# Reshaping a minibinder's interface with a RelE/ParE toxin

The starting design was a helical minibinder of 90 residues. Its target was a RelE/ParE family toxin from a Campylobacterota toxin-antitoxin system, or possibly one domain of that toxin.

Target sequence: MKIIKNISFDDNLLSILKYISKDSISRAKNFKNQLDKKIKNIPNMPFKARQSIHFNDIFVRDLIFKGYTIPYLIDEDLDVIVILDIFKWQTR

Starting design: QESEQEKRTRRNLANFLIVHRIARSLLAEIRASGDYGAFKSTSEVFDYLLREFSKEMGVSESEALESESVVRDLKDAASAAMKVFRRLRQ

Structure prediction before any mutation:
Amino acid sequence: MKIIKNISFDDNLLSILKYISKDSISRAKNFKNQLDKKIKNIPNMPFKARQSIHFNDIFVRDLIFKGYTIPYLIDEDLDVIVILDIFKWQTR
Amino acid sequence: QESEQEKRTRRNLANFLIVHRIARSLLAEIRASGDYGAFKSTSEVFDYLLREFSKEMGVSESEALESESVVRDLKDAASAAMKVFRRLRQ
């Protein structure tokens, strides 16, 4: 099962990494590395994470990582997992 | 109230879900017909998905292609679908 990343995830992750980097470049690198490992592991147990409260679809799950929510879509027909976004739902 | 960035993110995700729904529907049609060779390249699948997306959204193909997000979604969905078609042909 291949992992695809939506442009919203890439854009929002970049913003988060820039924010963390202002405090510590080392922490931003660690954040990205740990997140990459979590994402890479999703195909091993795709339904392990909770159903997303944001999409009302059983095939959309919410990965929680360091206070961030990463919704992802499991598409068994197309044999892909799509990382849709990353956000901190309490930010606003 | 959503910020402009939040509105853009929601629009991008809604468009993505539409593209993927169209791709899943195409796969279902191909499985039902058994015509796994209907598309010879990822580019042909891309063109099909673009036409269907444009039709569903009520926009021209050239308008749809102006969105970097939509183009990326179409490319990704076309590549995924073509990989499945090739696997099923074996």
């Amino acid at each position: 099962m291949k992992i695809i990343k939506n442009i919203s995830f890439d854009d929002n992750l970049l913003s988060i990494l820039k924010y963390i980097s202002k405090d510590s470049i080392s922490r931003a690198k660690n954040f990205k590395n740990q997140l990459d490992k979590k994402i890479k592991n999703i195909p091993n147990m795709p339904f392990k994470a909770r159903q997303s409260i944001h999409f009302n679809d059983i095939f959309v799950r919410d990965l929680i990582f360091k206070g961030y929510t990463i919704p992802y879509l499991i598409d068994e027909d197309l044999d892909v997992i799509v990382i849709l976004d990353i956000f901190k739902w309490q930010t606003r | 109230q959503e910020s402009e960035q939040e509105k853009r993110t929601r629009r991008n995700l809604a468009n993505f879900l539409i593209v993927h729904r169209i791709a899943r529907s195409l796969l279902a049609e191909i499985r039902a017909s058994g015509d796994y060779g209907a598309f010879k390249s990822t580019s042909e699948v891309f063109d099909y998905l673009l036409r269907e997306f444009s039709k569903e959204m009520g926009v021209s193909e050239s308008e749809a292609l102006e969105s970097e997000s939509v183009v990326r979604d179409l490319k990704d969905a076309a590549s995924a679908a073509m990989k499945v078609f090739r696997r099923l042909r074996q």

All structures here were computed, so every effect on binding is a prediction rather than a measurement.

The binder met the target with helices 1 and 4. On helix 1, Leu13 and Phe16 covered a hydrophobic patch formed by target Phe55, Leu73, Val82 and Leu84, while binder His20, Arg24 and Arg31 engaged the target's acidic Asp75 and Asp77. Helix 4 ran past the target's N-terminal stretch, from Ile4 to Asp10, and reached its Leu78 and Asp79. Each candidate was made from the best design so far and compared with it.

## 1. L27F

Swapping in L27F was predicted to weaken binding. Binder Leu27, on helix 1, had rested against Asp77 in a target loop. The phenylalanine variant could not be placed reliably on the target, so its contacts are unknown, but a rigid ring may have been too bulky beside that loop.

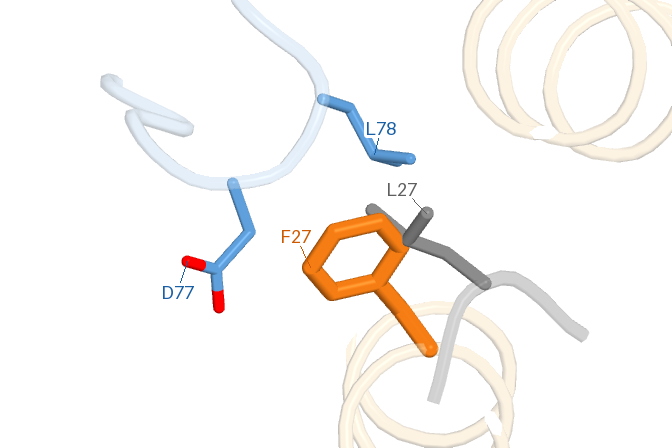
L27F near target Asp77 and Leu78, with the old side chain in gray, the new one in orange and target residues in blue. Dashes in these pictures mark polar contacts in a single prediction; only those that persist from model to model count as bonds in the text.

## 2. R72E

R72E was computed to be unfavorable for binding. From helix 4, binder Arg72 had hydrogen-bonded to the backbone of target Lys5, leaned on Ile7 and formed a salt bridge with Asp10. No trustworthy complex emerged with glutamate, which cannot donate that hydrogen bond when charged and would probably repel the aspartate.

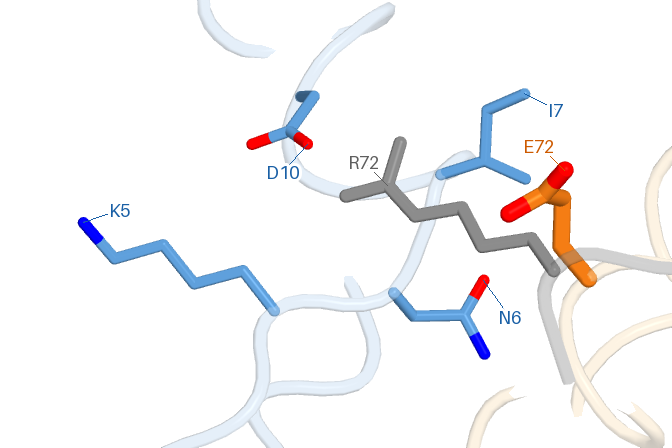
R72E with target Lys5, Asn6, Ile7 and Asp10.

## 3. F16G

Judged against the starting design, the F16G variant's modelled hold was looser. The ring of binder Phe16 had nestled among target Leu73, Val82 and Leu84. The variant's position was uncertain, but glycine has no side chain, so it presumably left that patch uncovered and may also have destabilized helix 1.

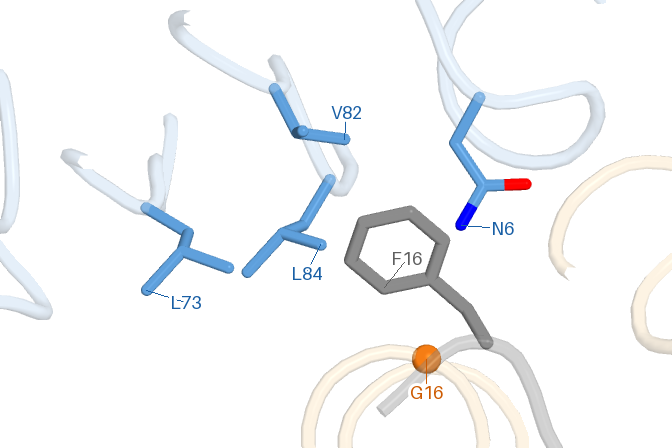
F16G with target Leu73, Val82 and Leu84.

## 4. L13I

After L13I, the binder was expected to bind more loosely. Its Leu13 had touched target Phe55, Leu84 and Asp85, and the isoleucine version gave no dependable arrangement. Isoleucine is the same size but branches closer to the backbone, which suggests that shape mattered here as well as hydrophobicity.

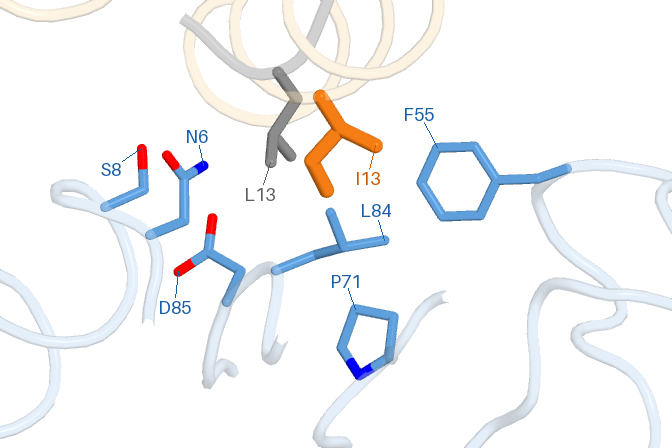
L13I with target residues including Phe55, Leu84 and Asp85.

## 5. L27M

Under L27M, the predicted interface became weaker. Whether methionine kept binder Leu27's contact with target Asp77 was unclear, because the modelled complex was unreliable. With both a flexible chain and an aromatic ring faring worse, leucine's compact, branched shape seemed the better fit.

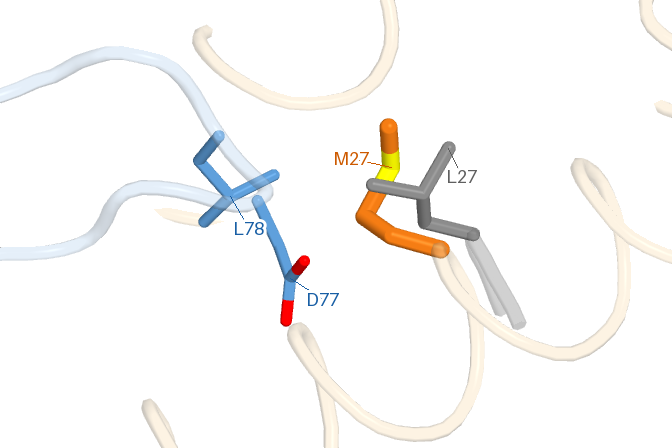
L27M beside target Asp77 and Leu78.

## 6. H20K

Introducing H20K left a binder with weaker predicted affinity. Binder His20 had made a hydrogen bond to Asp75 on a target strand. Lysine could in principle pair with that acid, yet this candidate found no well-defined placement. The shorter, stiffer histidine may have presented its hydrogen-bonding group more precisely.

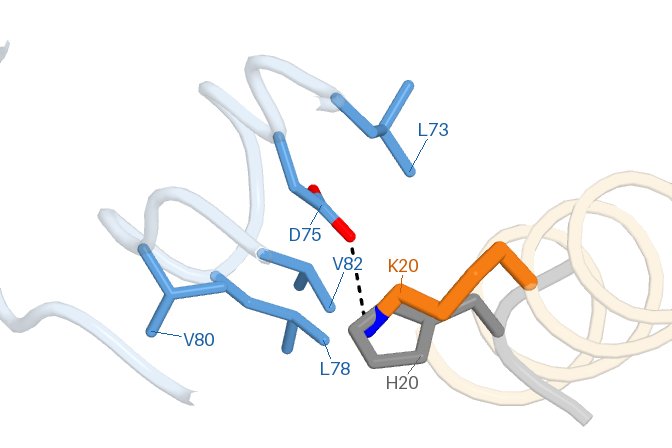
H20K with target Leu73, Asp75 and nearby residues.

## 7. A80F

A80F was unfavorable for binding in the prediction. Binder Ala80, on helix 4, had only grazed target Leu78 and Val80. Such light contact can look like room to grow, but the variant could not be positioned with confidence, and the gap was perhaps too narrow for a phenyl ring.

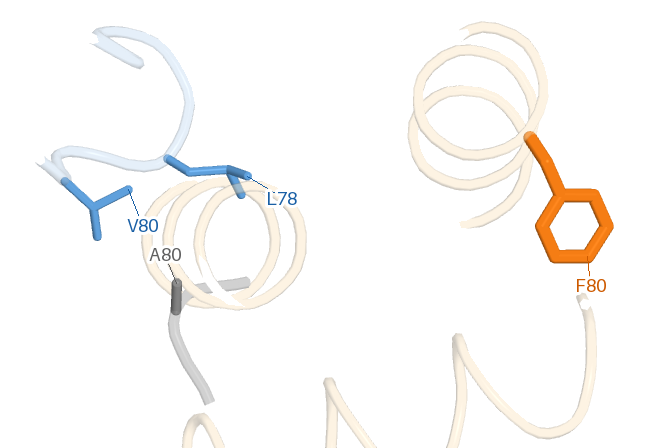
A80F laid onto the earlier design's pose, beside target Leu78 and Val80.

## 8. R72Y

Compared with the starting design, the R72Y variant had a looser computed grip. Tyrosine might still cover target Ile7, but it lacks the charge that let binder Arg72 pair with target Asp10. That explanation is an inference, since the new contacts could not be established.

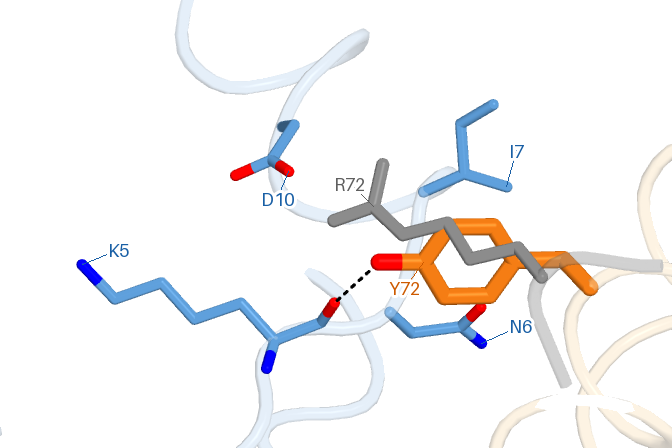
R72Y near target Lys5, Asn6, Ile7 and Asp10.

## 9. R72G

After R72G, binding was predicted to loosen. The complex was poorly defined, but glycine offers nothing to replace the arginine's contacts with target Lys5, Ile7 and Asp10. Acidic, aromatic and minimal replacements had all fallen short, pointing to arginine's combination of reach, charge and hydrogen bonding.

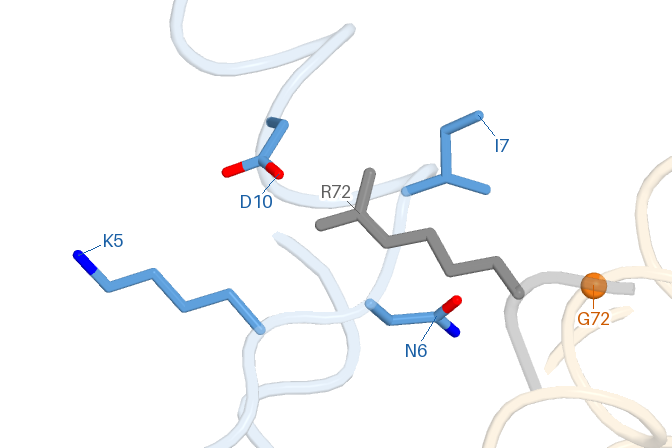
R72G beside target Lys5, Asn6, Ile7 and Asp10.

## 10. Q5V

Under Q5V, the modelled interface became neither stronger nor weaker. Binder Gln5, early in helix 1, had hydrogen-bonded to target Asn12, whereas valine made no lasting contact. The bond apparently contributed little, as is common where water can take its place. The mutation was not kept.

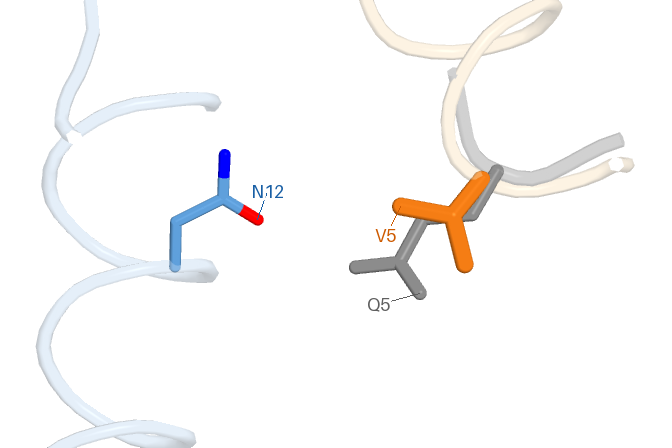
Q5V with target Asn12.

## 11. L13M

Swapping in L13M was expected to make a weaker binder. Methionine gave no convincing placement to compare with binder Leu13's seat on target Phe55, Leu84 and Asp85. As with isoleucine, the likely lesson was that this surface suited leucine's particular shape. The starting design remained the best design so far.

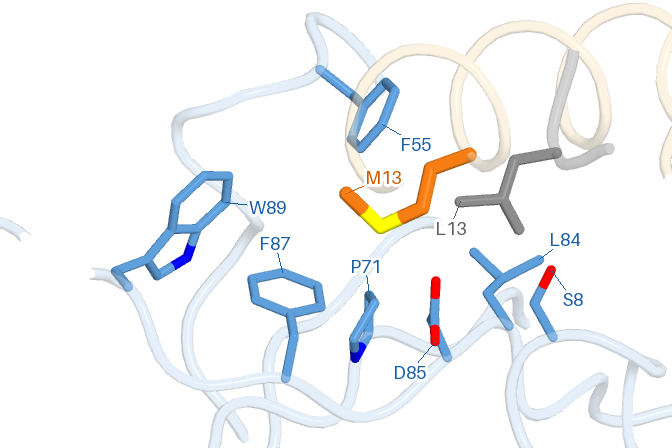
L13M among target residues including Phe55, Leu84 and Asp85.

## 12. K83R

K83R was predicted to be strongly favorable for binding. Binder Lys83, on helix 4, had made no persistent contact with the target. Arginine lay against target Lys2 and hydrogen-bonded to the backbone of target Leu78 and Asp79.

Both side chains are positive, so the gain probably came from geometry. Arginine's flat guanidinium group can donate hydrogen bonds in several directions, which suits the exposed carbonyls of a loop. This candidate became the best design so far.

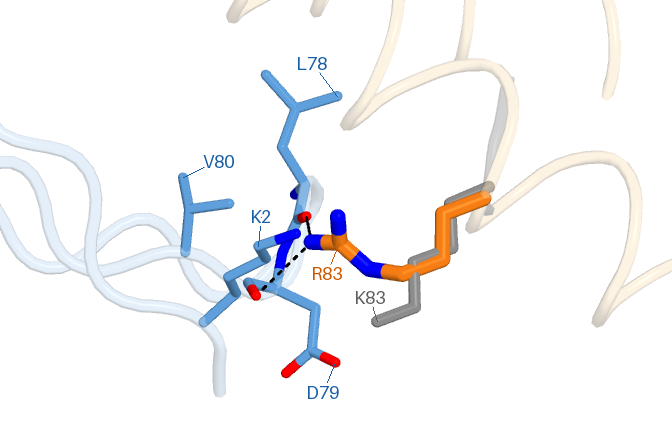
K83R with target Lys2, Leu78, Asp79 and Val80.

## 13. A81L

Judged against the K83R design, the A81L variant's predicted hold was far firmer. Binder Ala81, on helix 4, had scarcely reached target Leu78, while leucine packed against it. Contacts on helix 1 changed too: binder Leu27 gained contact with target Leu78, and binder Arg24 stopped packing against target Asp75 and Leu78.

Enclosing the target's loop leucine in hydrophobic side chains plausibly explained the gain. A81L was carried forward with K83R.

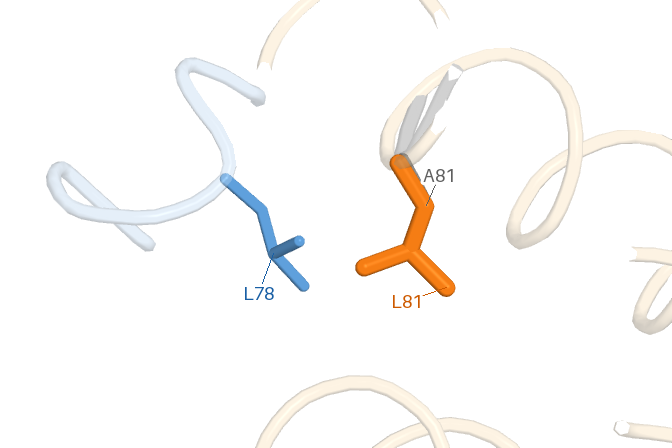
A81L beside target Leu78.

## 14. D76K

After D76K, the binder was predicted to bind far more loosely. Like Asp76 before it on helix 4, the new lysine touched target Ile4, and it added a hydrogen bond to the backbone of target Lys5. Elsewhere, hydrogen bonds disappeared between binder Asp73 and target Asn6, and between binder Asn12 and target Ser8. Binder Ser69 also replaced binder Glu68 against target Ile7.

Reversing the charge may have disturbed the surrounding polar network, costing more than the new bond supplied. The mutation was dropped.

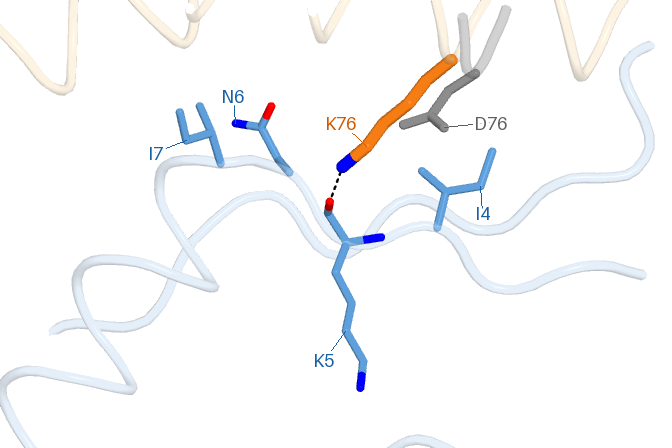
D76K with target Ile4, Lys5, Asn6 and Ile7.

## 15. L17F

Under L17F, the computed interface became stronger. Binder Leu17, on helix 1, had had no consistent partner on the target. Phenylalanine reached target Phe55 and Leu84, apparently extending the hydrophobic cover provided by binder Leu13 and Phe16. Binder Thr9 and Asn12 lost their contacts with target Ser8, but the added packing seemed to outweigh that. L17F joined the best design so far.

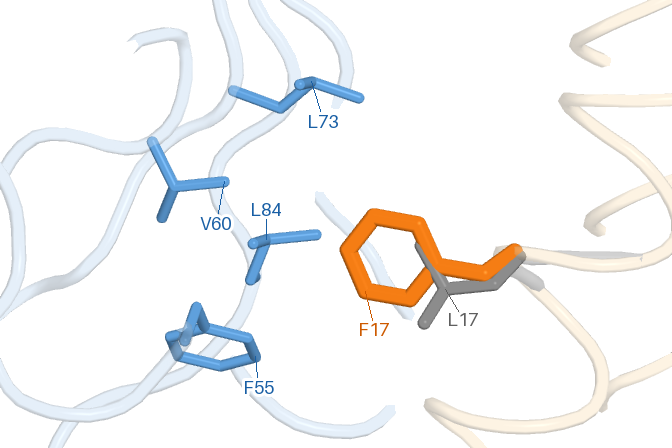
L17F with target Phe55, Val60, Leu73 and Leu84.

## 16. Q5M

Swapping in Q5M left predicted binding about the same. Methionine rested against target Asn12, where binder Gln5 had made a hydrogen bond. Together with the valine result, this suggested a tolerant position that carried little of the interface. Glutamine was retained.

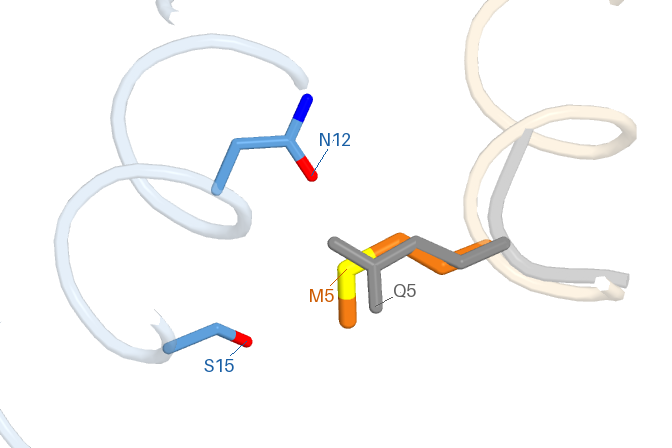
Q5M near target Asn12 and Ser15.

## What this target wants from a binder

The best design overall was L17F+A81L+K83R. It was predicted to bind far better than the start, and its interface was modelled with confidence.

Final design: QESEQEKRTRRNLANFFIVHRIARSLLAEIRASGDYGAFKSTSEVFDYLLREFSKEMGVSESEALESESVVRDLKDAASALMRVFRRLRQ

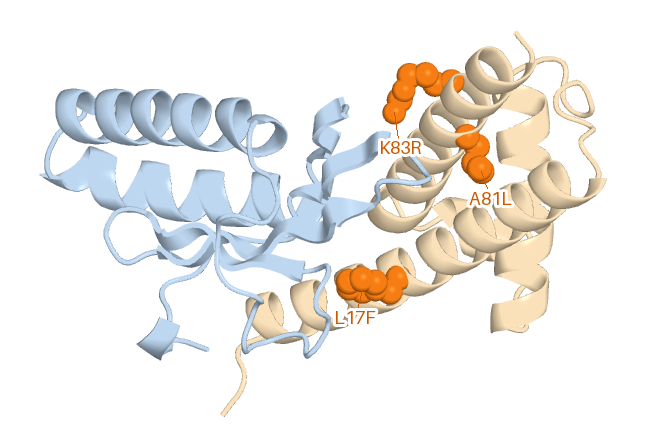
The final complex, with the target in pale blue, the binder in pale orange and the side chains of L17F+A81L+K83R as orange spheres.

The predictions favor well-fitted hydrophobic side chains at two sites. The patch around target Phe55, Leu73, Val82 and Leu84 is best covered by leucine at binder position 13 and phenylalanines at 16 and 17. Target Leu78 is best surrounded by aliphatic side chains, here binder Leu27, Leu81 and Val84.

Around those sites, they favor hydrogen-bond donors that can reach the target's acids and backbone: binder His20 for target Asp75, binder Arg72 for target Lys5 and Asp10, and binder Arg83 for the loop backbone at target Asp79, even with the target's positive Lys2 nearby. Binder Arg24, Arg31 and Arg87 also formed salt bridges to target aspartates, although no mutation tested them.

Binder position 5 tolerated both replacements tried. Elsewhere on the binder, the predictions argue against lysine at 20 or 76, phenylalanine at 27 or 80, and giving up Phe16 or Arg72. Even mild-looking swaps, such as isoleucine or methionine for Leu13 and methionine for Leu27, are expected to weaken binding.